# Mutating a minibinder against FliS

The target was the flagellar protein FliS from Thermoleophilia.

Target sequence: MHADPRPHVVETARPDELVLLLFGGAVRFGREAVMAFEAGDRDRGLARIARVRAILHELDDKLDRKAGTIGRHLGAIYDYLLRRLDPDSVTAEGTREVISDIETLAETWSVLVERRDAELAEA

Starting binder sequence: MSEEERIERAFEELDKLLDELVEENKNGGSARELKALRRFFRLFKRLFKEGNISEETAKSFFDYLAELVKSLAPDSEIAQKIRDAIDEFKAQQ

Structure prediction before any mutation:
């Protein structure tokens, strides 16, 4: 059972905007974590990693895992990314790799979701 | 050949075909989508080779890839080759 508060913007955003906002937040907090780790401030870096992990859990909670959907495959990636961001072992370089993977997901979502949402808006 | 090696070979073959598909469609209406799919595919390929996704997940992704290339490039002979390669992979189990 998770008790984490959700970002305020979640309550007002359209579904496609929400996912893109979450990806953007994860990238931003990830970059801040890298900067903190490189400055030798591991406590600050881990605080930012905690924000990235919370976003990944929120994204995971929103997945549609039906067979044949992108959601099943996104779930596998989110599980992997959370393992890479284990607070006990995470590094600046590992975080950079996670950021790059999240950027790939954001591009995929933006491109493929925009096509589907345009079709639904027609109705 | 181990199932892991079989899947790795499939990823390598599909990578080559997906590169050809992206190049074929670089000026087409699905160019952005095919480039995004190639990046997504390469993420899965890397994760599998690193041992970070299961054989079952990789096989499920191949089915999804077949559906996506059919949707994004329905008239492409290269897209058909991708679907045929996935079908052949599944038939060899």
């Amino acid at each position: 059972m998770h008790a984490d508060p959700r970002p305020h913007v979640v309550e007002t955003a359209r579904p496609d905007e929400l996912v893109l906002l979450l990806f953007g937040g994860a990238v931003r907090f990830g970059r801040e974590a890298v900067m903190a780790f490189e400055a030798g401030d591991r406590d600050r870096g881990l605080a930012r990693i905690a924000r990235v992990r919370a976003i990944l859990h929120e994204l995971d909670d929103k997945l549609d895992r039906k067979a044949g959907t992108i959601g099943r495959h996104l779930g596998a990636i989110y599980d992997y990314l959370l393992r890479r961001l284990d607070p006990d072992s995470v590094t600046a370089e590992g975080t950079r790799e996670v950021i790059s993977d999240i950027e790939t997901l954001a591009e995929t979502w933006s491109v493929l979701v925009e096509r589907r949402d345009a079709e639904l808006a027609e109705a | 050949m181990s199932e892991e090696e079989r899947i790795e070979r499939a990823f390598e073959e599909l990578d080559k075909l997906l590169d050809e598909l992206v190049e074929e469609n670089k000026n087409g209406g699905s160019a952005r989508e095919l480039k995004a799919l190639r990046r997504f595919f390469r993420l899965f390929k890397r994760l599998f080779k690193e041992g970070n996704i299961s054989e079952e997940t990789a096989k499920s992704f191949f089915d999804y890839l077949a559906e996506l290339v059919k949707s994004l490039a329905p008239d492409s002979e290269i897209a058909q080759k991708i679907r045929d390669a996935i079908d052949e992979f599944k038939a060899q189990q």

All structures and binding effects described here were predicted by computation, and none was measured.

## R to Y at position 39

Binder R39, on helix 2, hydrogen-bonded to and packed against target T104 and formed a salt bridge with target E107. The variant was predicted to bind far worse than the starting design. It had no reliable pose, possibly because tyrosine could not replace the charge pairing.

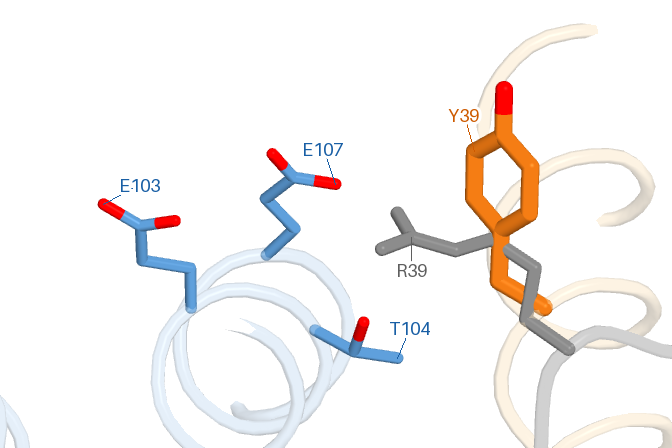
R to Y at position 39 near target E103, T104 and E107, with the old side chain gray, the new one orange and target residues blue. Only one of the repeated predictions is pictured each time, with dashes for its possible hydrogen bonds; some don't hold up in repeat predictions, and the text doesn't count them.

## R to F at position 32

Binder R32, on helix 2, only grazed target S110, V111 and E114. The calculation disfavored this mutation. Phenylalanine packed on target V111, but that perhaps did not compensate for removing a positive charge near a glutamate.

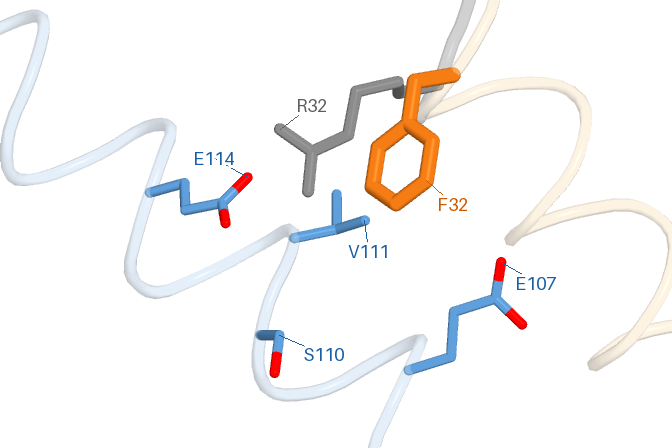
R to F at position 32, with target E107, S110, V111 and E114.

## R to P at position 46

Binder R46, on helix 2, formed a salt bridge with target D101, while lying near the like-charged target R84. Proline was predicted to be deleterious, and the binder's placement became uncertain. It removed the charge and probably strained the helix.

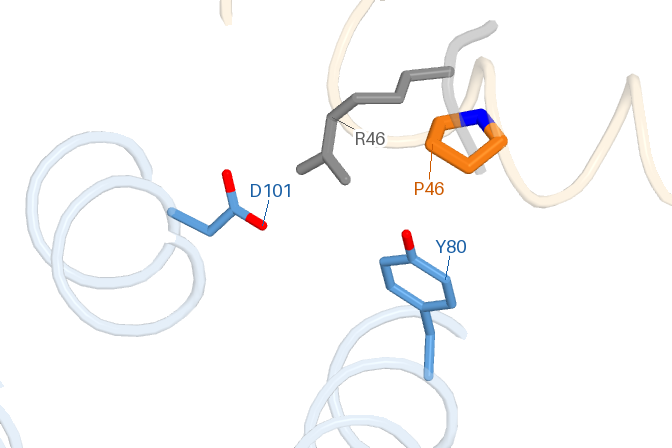
R to P at position 46, with target Y80 and D101.

## R to Y at position 46

Tyrosine replaced the same arginine, the partner of target D101. Predicted binding was much worse, again without a dependable pose. Since tyrosine fits helices more readily than proline, the lost salt bridge was a plausible shared cause.

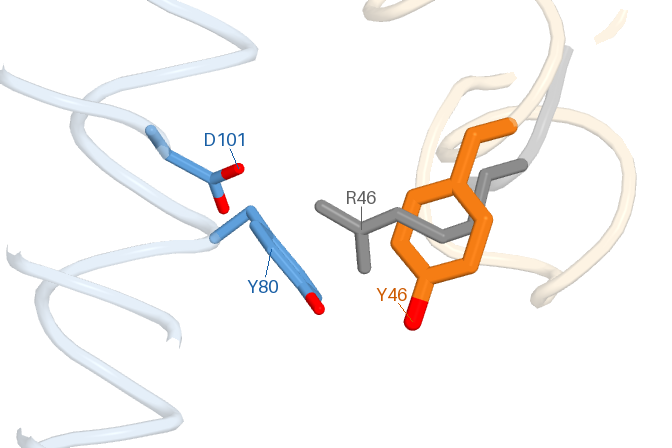
R to Y at position 46, with target Y80 and D101.

## R to F at position 39, E to M at position 50, Y to G at position 64

Binder R39 engaged target T104 and E107, binder E50 brushed target Y80, and binder Y64, on helix 3, lay against target T69, I70 and H73. The combination was strongly disfavored by the calculation. No trustworthy pose emerged; losing either the salt bridge or the aromatic packing could have contributed.

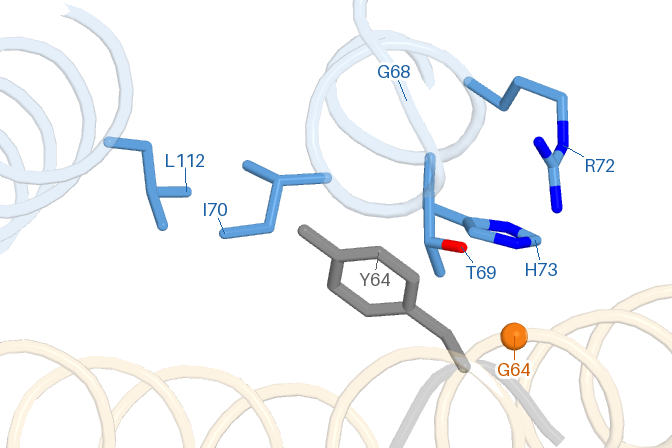
Y to G at position 64, with target G68, T69, I70, R72, H73 and L112.

## F to H at position 40

Binder F40, on helix 2, packed against target I70, I77, L105 and T108. The variant was predicted to bind better and became the incumbent. Histidine kept only the T108 contact, while binder E33 reached target R115, binder L43 reached target L105, and binder S60 gained a backbone hydrogen bond with target H73. The smaller ring may have let its neighbors settle differently, though the contacts offered no clear explanation.

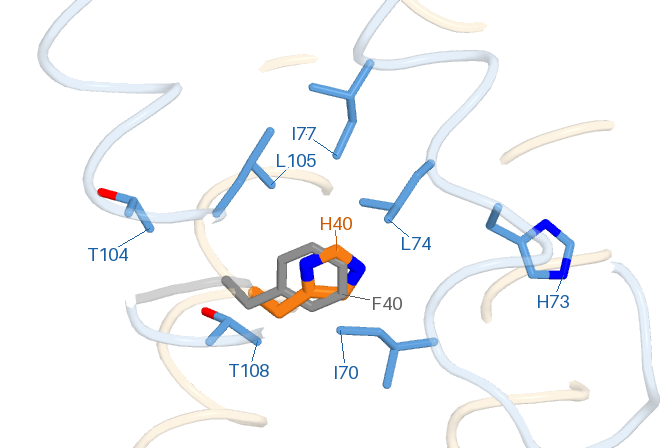
F to H at position 40, with target I70, H73, L74, I77, T104, L105 and T108.

## F to M at position 61

In the incumbent, binder F61 on helix 3 made only slight contact with target H73. Methionine was predicted to be harmful. It packed on that histidine, and binder H40 gained a hydrogen bond to target T108, so the contacts did not explain the decline.

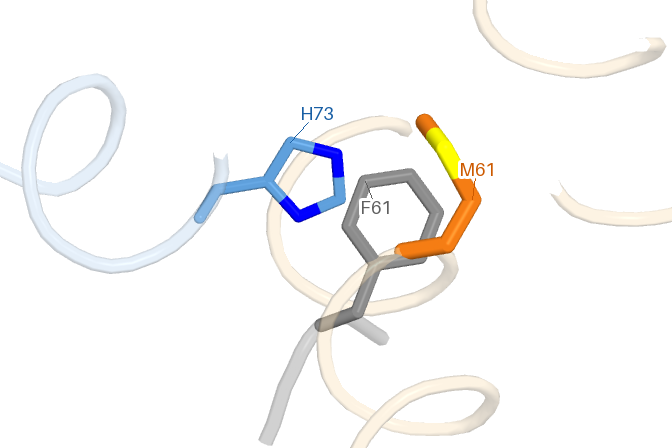
F to M at position 61, with target H73.

## L to I at position 47

Binder L47, on helix 2, rested on target Y80. The calculation favored isoleucine, which was carried forward. It touched both target I77 and Y80, and the pose shifted: binder H40 gained a hydrogen bond to target H73, and binder A36 moved from target V111 to E107. Branching nearer the backbone probably suited this hydrophobic patch.

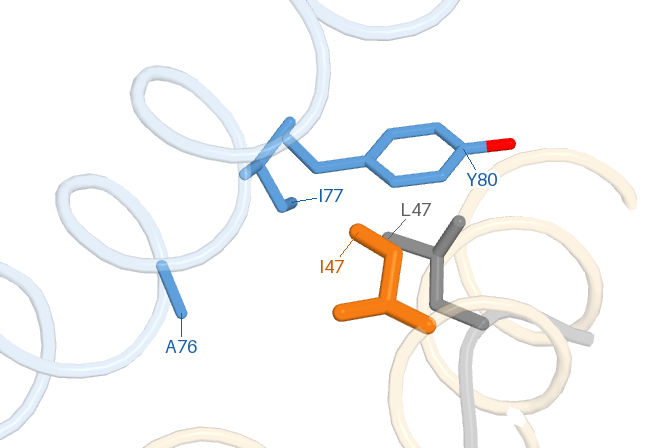
L to I at position 47, with target A76, I77 and Y80.

## D to Q at position 63, L to V at position 68, S to D at position 71

On helix 3, binder D63 skimmed target T69, binder L68 packed on target V111 and L112, and binder S71 grazed target R115. Together the mutations were predicted to be neutral, and the incumbent stayed. The glutamine packed on T69 and the aspartate paired with R115, but the aspartate also neared negatively charged target E119, and the valine had no stable contact. Gains and losses may have canceled.

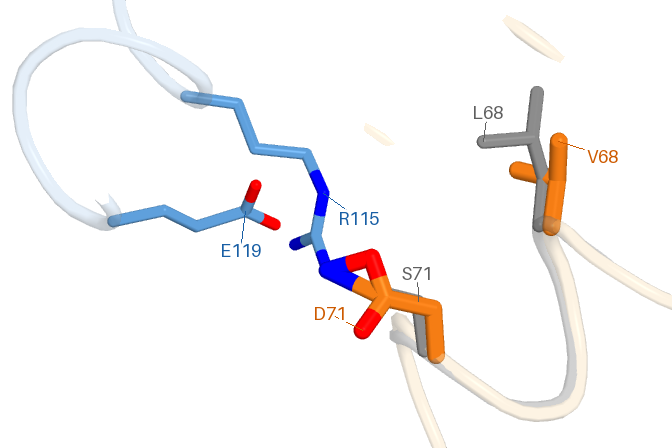
S to D at position 71 and L to V at position 68, with target R115 and E119 and the old binder superimposed on the new pose.

## R to Y at position 39, in the H40/I47 binder

Binder R39 still hydrogen-bonded to target T104 and paired with target E107. Tyrosine was predicted to be highly deleterious. This time it could be seen packing on T104 with neither polar interaction, suggesting that packing alone was insufficient here.

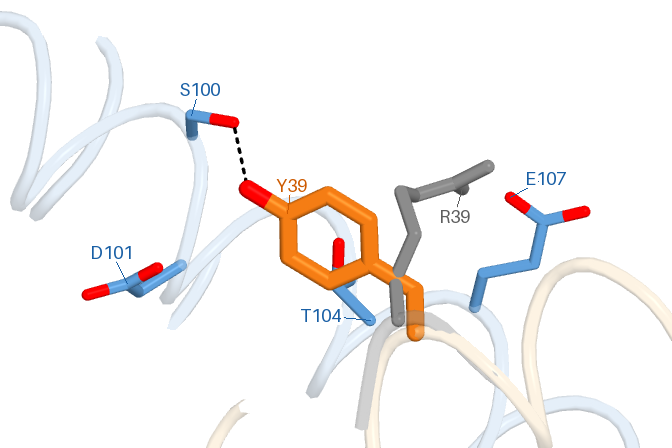
R to Y at position 39, with target S100, D101, T104 and E107.

## L to F at position 43

Binder L43, on helix 2, sat against target I77, Y80 and D101. The variant was predicted to bind far worse. Phenylalanine lost the Y80 contact, and binder H40 lost its packing on target L105 and its hydrogen bond to target T108. The ring was probably too bulky and disturbed its neighbor.

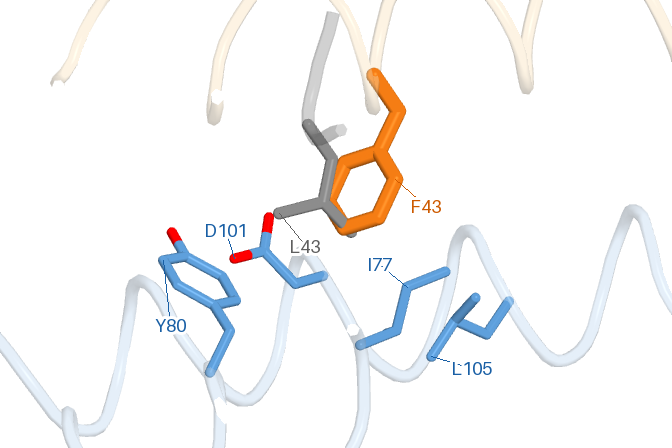
L to F at position 43, with target I77, Y80, D101 and L105.

## E to F at position 33, L to Y at position 43, E to P at position 50

Along helix 2, binder E33 contacted target V111, binder L43 met target I77, Y80 and D101, and binder E50 leaned on Y80. The calculation heavily disfavored the set and could not place the binder reliably. Another ring at 43 and a helical proline were both plausible causes, though neither was isolated.

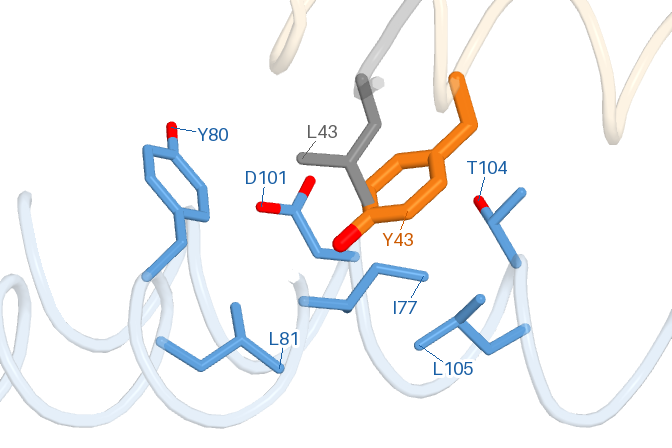
L to Y at position 43, with target I77, Y80, L81, D101, T104 and L105.

## S to Q at position 60, Y to F at position 64, L to E at position 68

Binder S60 hydrogen-bonded to the backbone of target T69 and H73 and touched target R72. Binder Y64 packed on target I70, H73, T108 and L112, hydrogen-bonding to T108, and binder L68 covered target V111 and L112. The trio was predicted to be beneficial and became the incumbent.

The glutamine kept the R72 contact, the phenylalanine packed on target T69, I70 and H73, and the glutamate formed salt bridges with target R115 and R116. Charge complementarity was an attractive explanation, but no mutation could be credited alone.

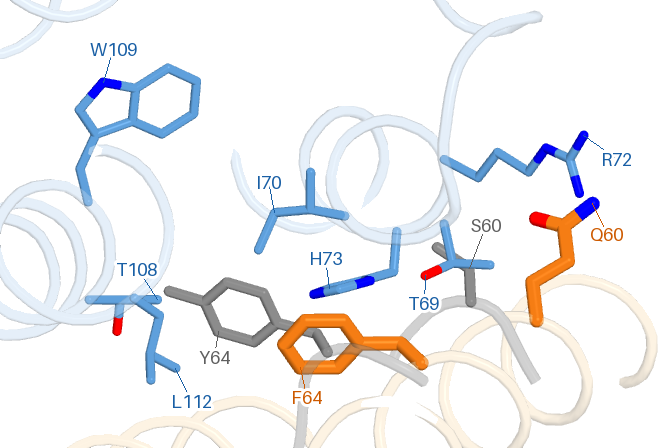
Y to F at position 64 and S to Q at position 60, with target T69, I70, R72, H73, T108, W109 and L112.

## S to D at position 30, R to G at position 39, H to F at position 40

Binder S30, in a loop, had no lasting target contact. Binder R39 engaged target T104 and E107, and binder H40 hydrogen-bonded to target H73 and T108. Predicted binding became much worse. The aspartate paired with target R115, the phenylalanine regained broad hydrophobic packing, and binder R32 took over the E107 salt bridge, but the glycine hardly reached T104. Losing R39 and H40 probably outweighed these gains, in line with earlier single mutations.

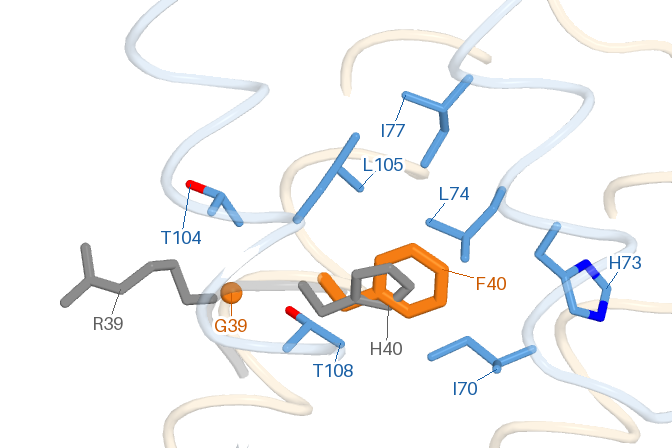
H to F at position 40 and R to G at position 39, with target I70, H73, L74, I77, T104, L105 and T108.

## L to H at position 37

Binder L37, on helix 2, packed on target L112. The mutation was predicted to be harmless but no improvement, and was not kept. Histidine only brushed target T108, V111 and L112, while binder F64 gained contact with L112, perhaps compensating.

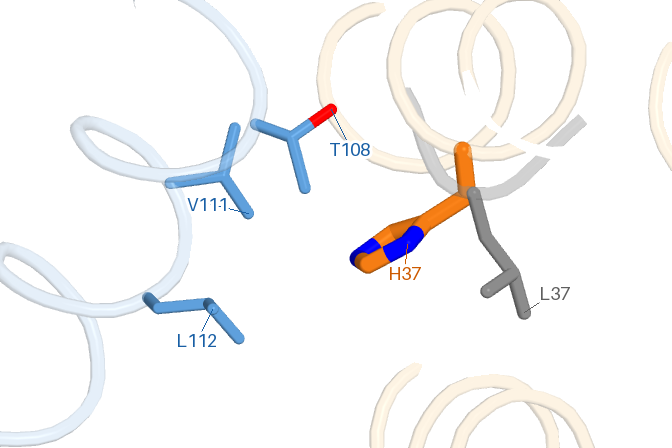
L to H at position 37, with target T108, V111 and L112.

## E to G at position 50

Binder E50 packed against and hydrogen-bonded to target Y80. Glycine was predicted to be neutral, leaving the incumbent in place. It made no persistent contact, so the glutamate's interactions apparently contributed little.

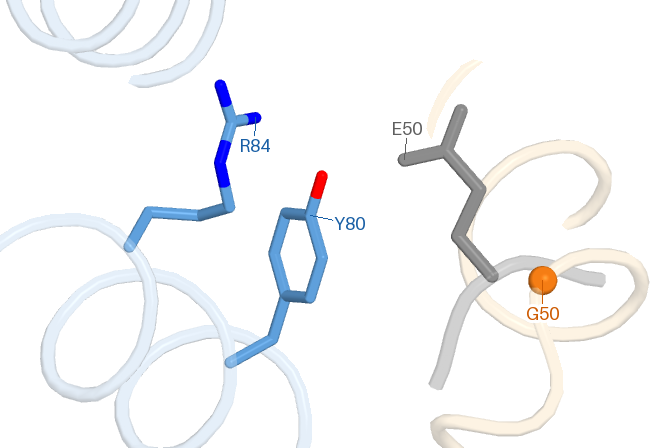
E to G at position 50, with target Y80 and R84.

## The resulting design

The best design carried F to H at position 40, L to I at position 47, S to Q at position 60, Y to F at position 64 and L to E at position 68. It was predicted to bind far better than the start, with a confidently modelled interface.

Final binder sequence: MSEEERIERAFEELDKLLDELVEENKNGGSARELKALRRHFRLFKRIFKEGNISEETAKQFFDFLAEEVKSLAPDSEIAQKIRDAIDEFKAQQ

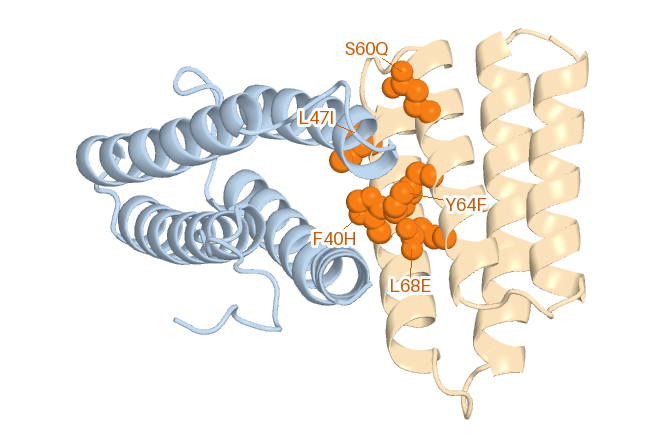
The final complex, with the target pale blue, the binder pale orange and the side chains that differ from the start as orange spheres.

## What FliS wanted from a binder

The predictions favored arginines at binder positions 39 and 46, paired with target E107 and D101. Between them, they preferred histidine at 40, which ultimately hydrogen-bonded to target H73 and T108, and leucine at 43. Isoleucine at 47 suited target I77 and Y80. On helix 3, Q60 against target R72, F64 against target T69, I70 and H73, and E68 opposite target R115 and R116 were favored as a group.

The predictions argued against replacing either key arginine, placing aromatic rings at binder positions 32 or 43, and exchanging binder F61 for methionine. Binder positions 37 and 50 tolerated histidine and glycine, respectively. Extra contacts alone did not reliably improve predicted binding.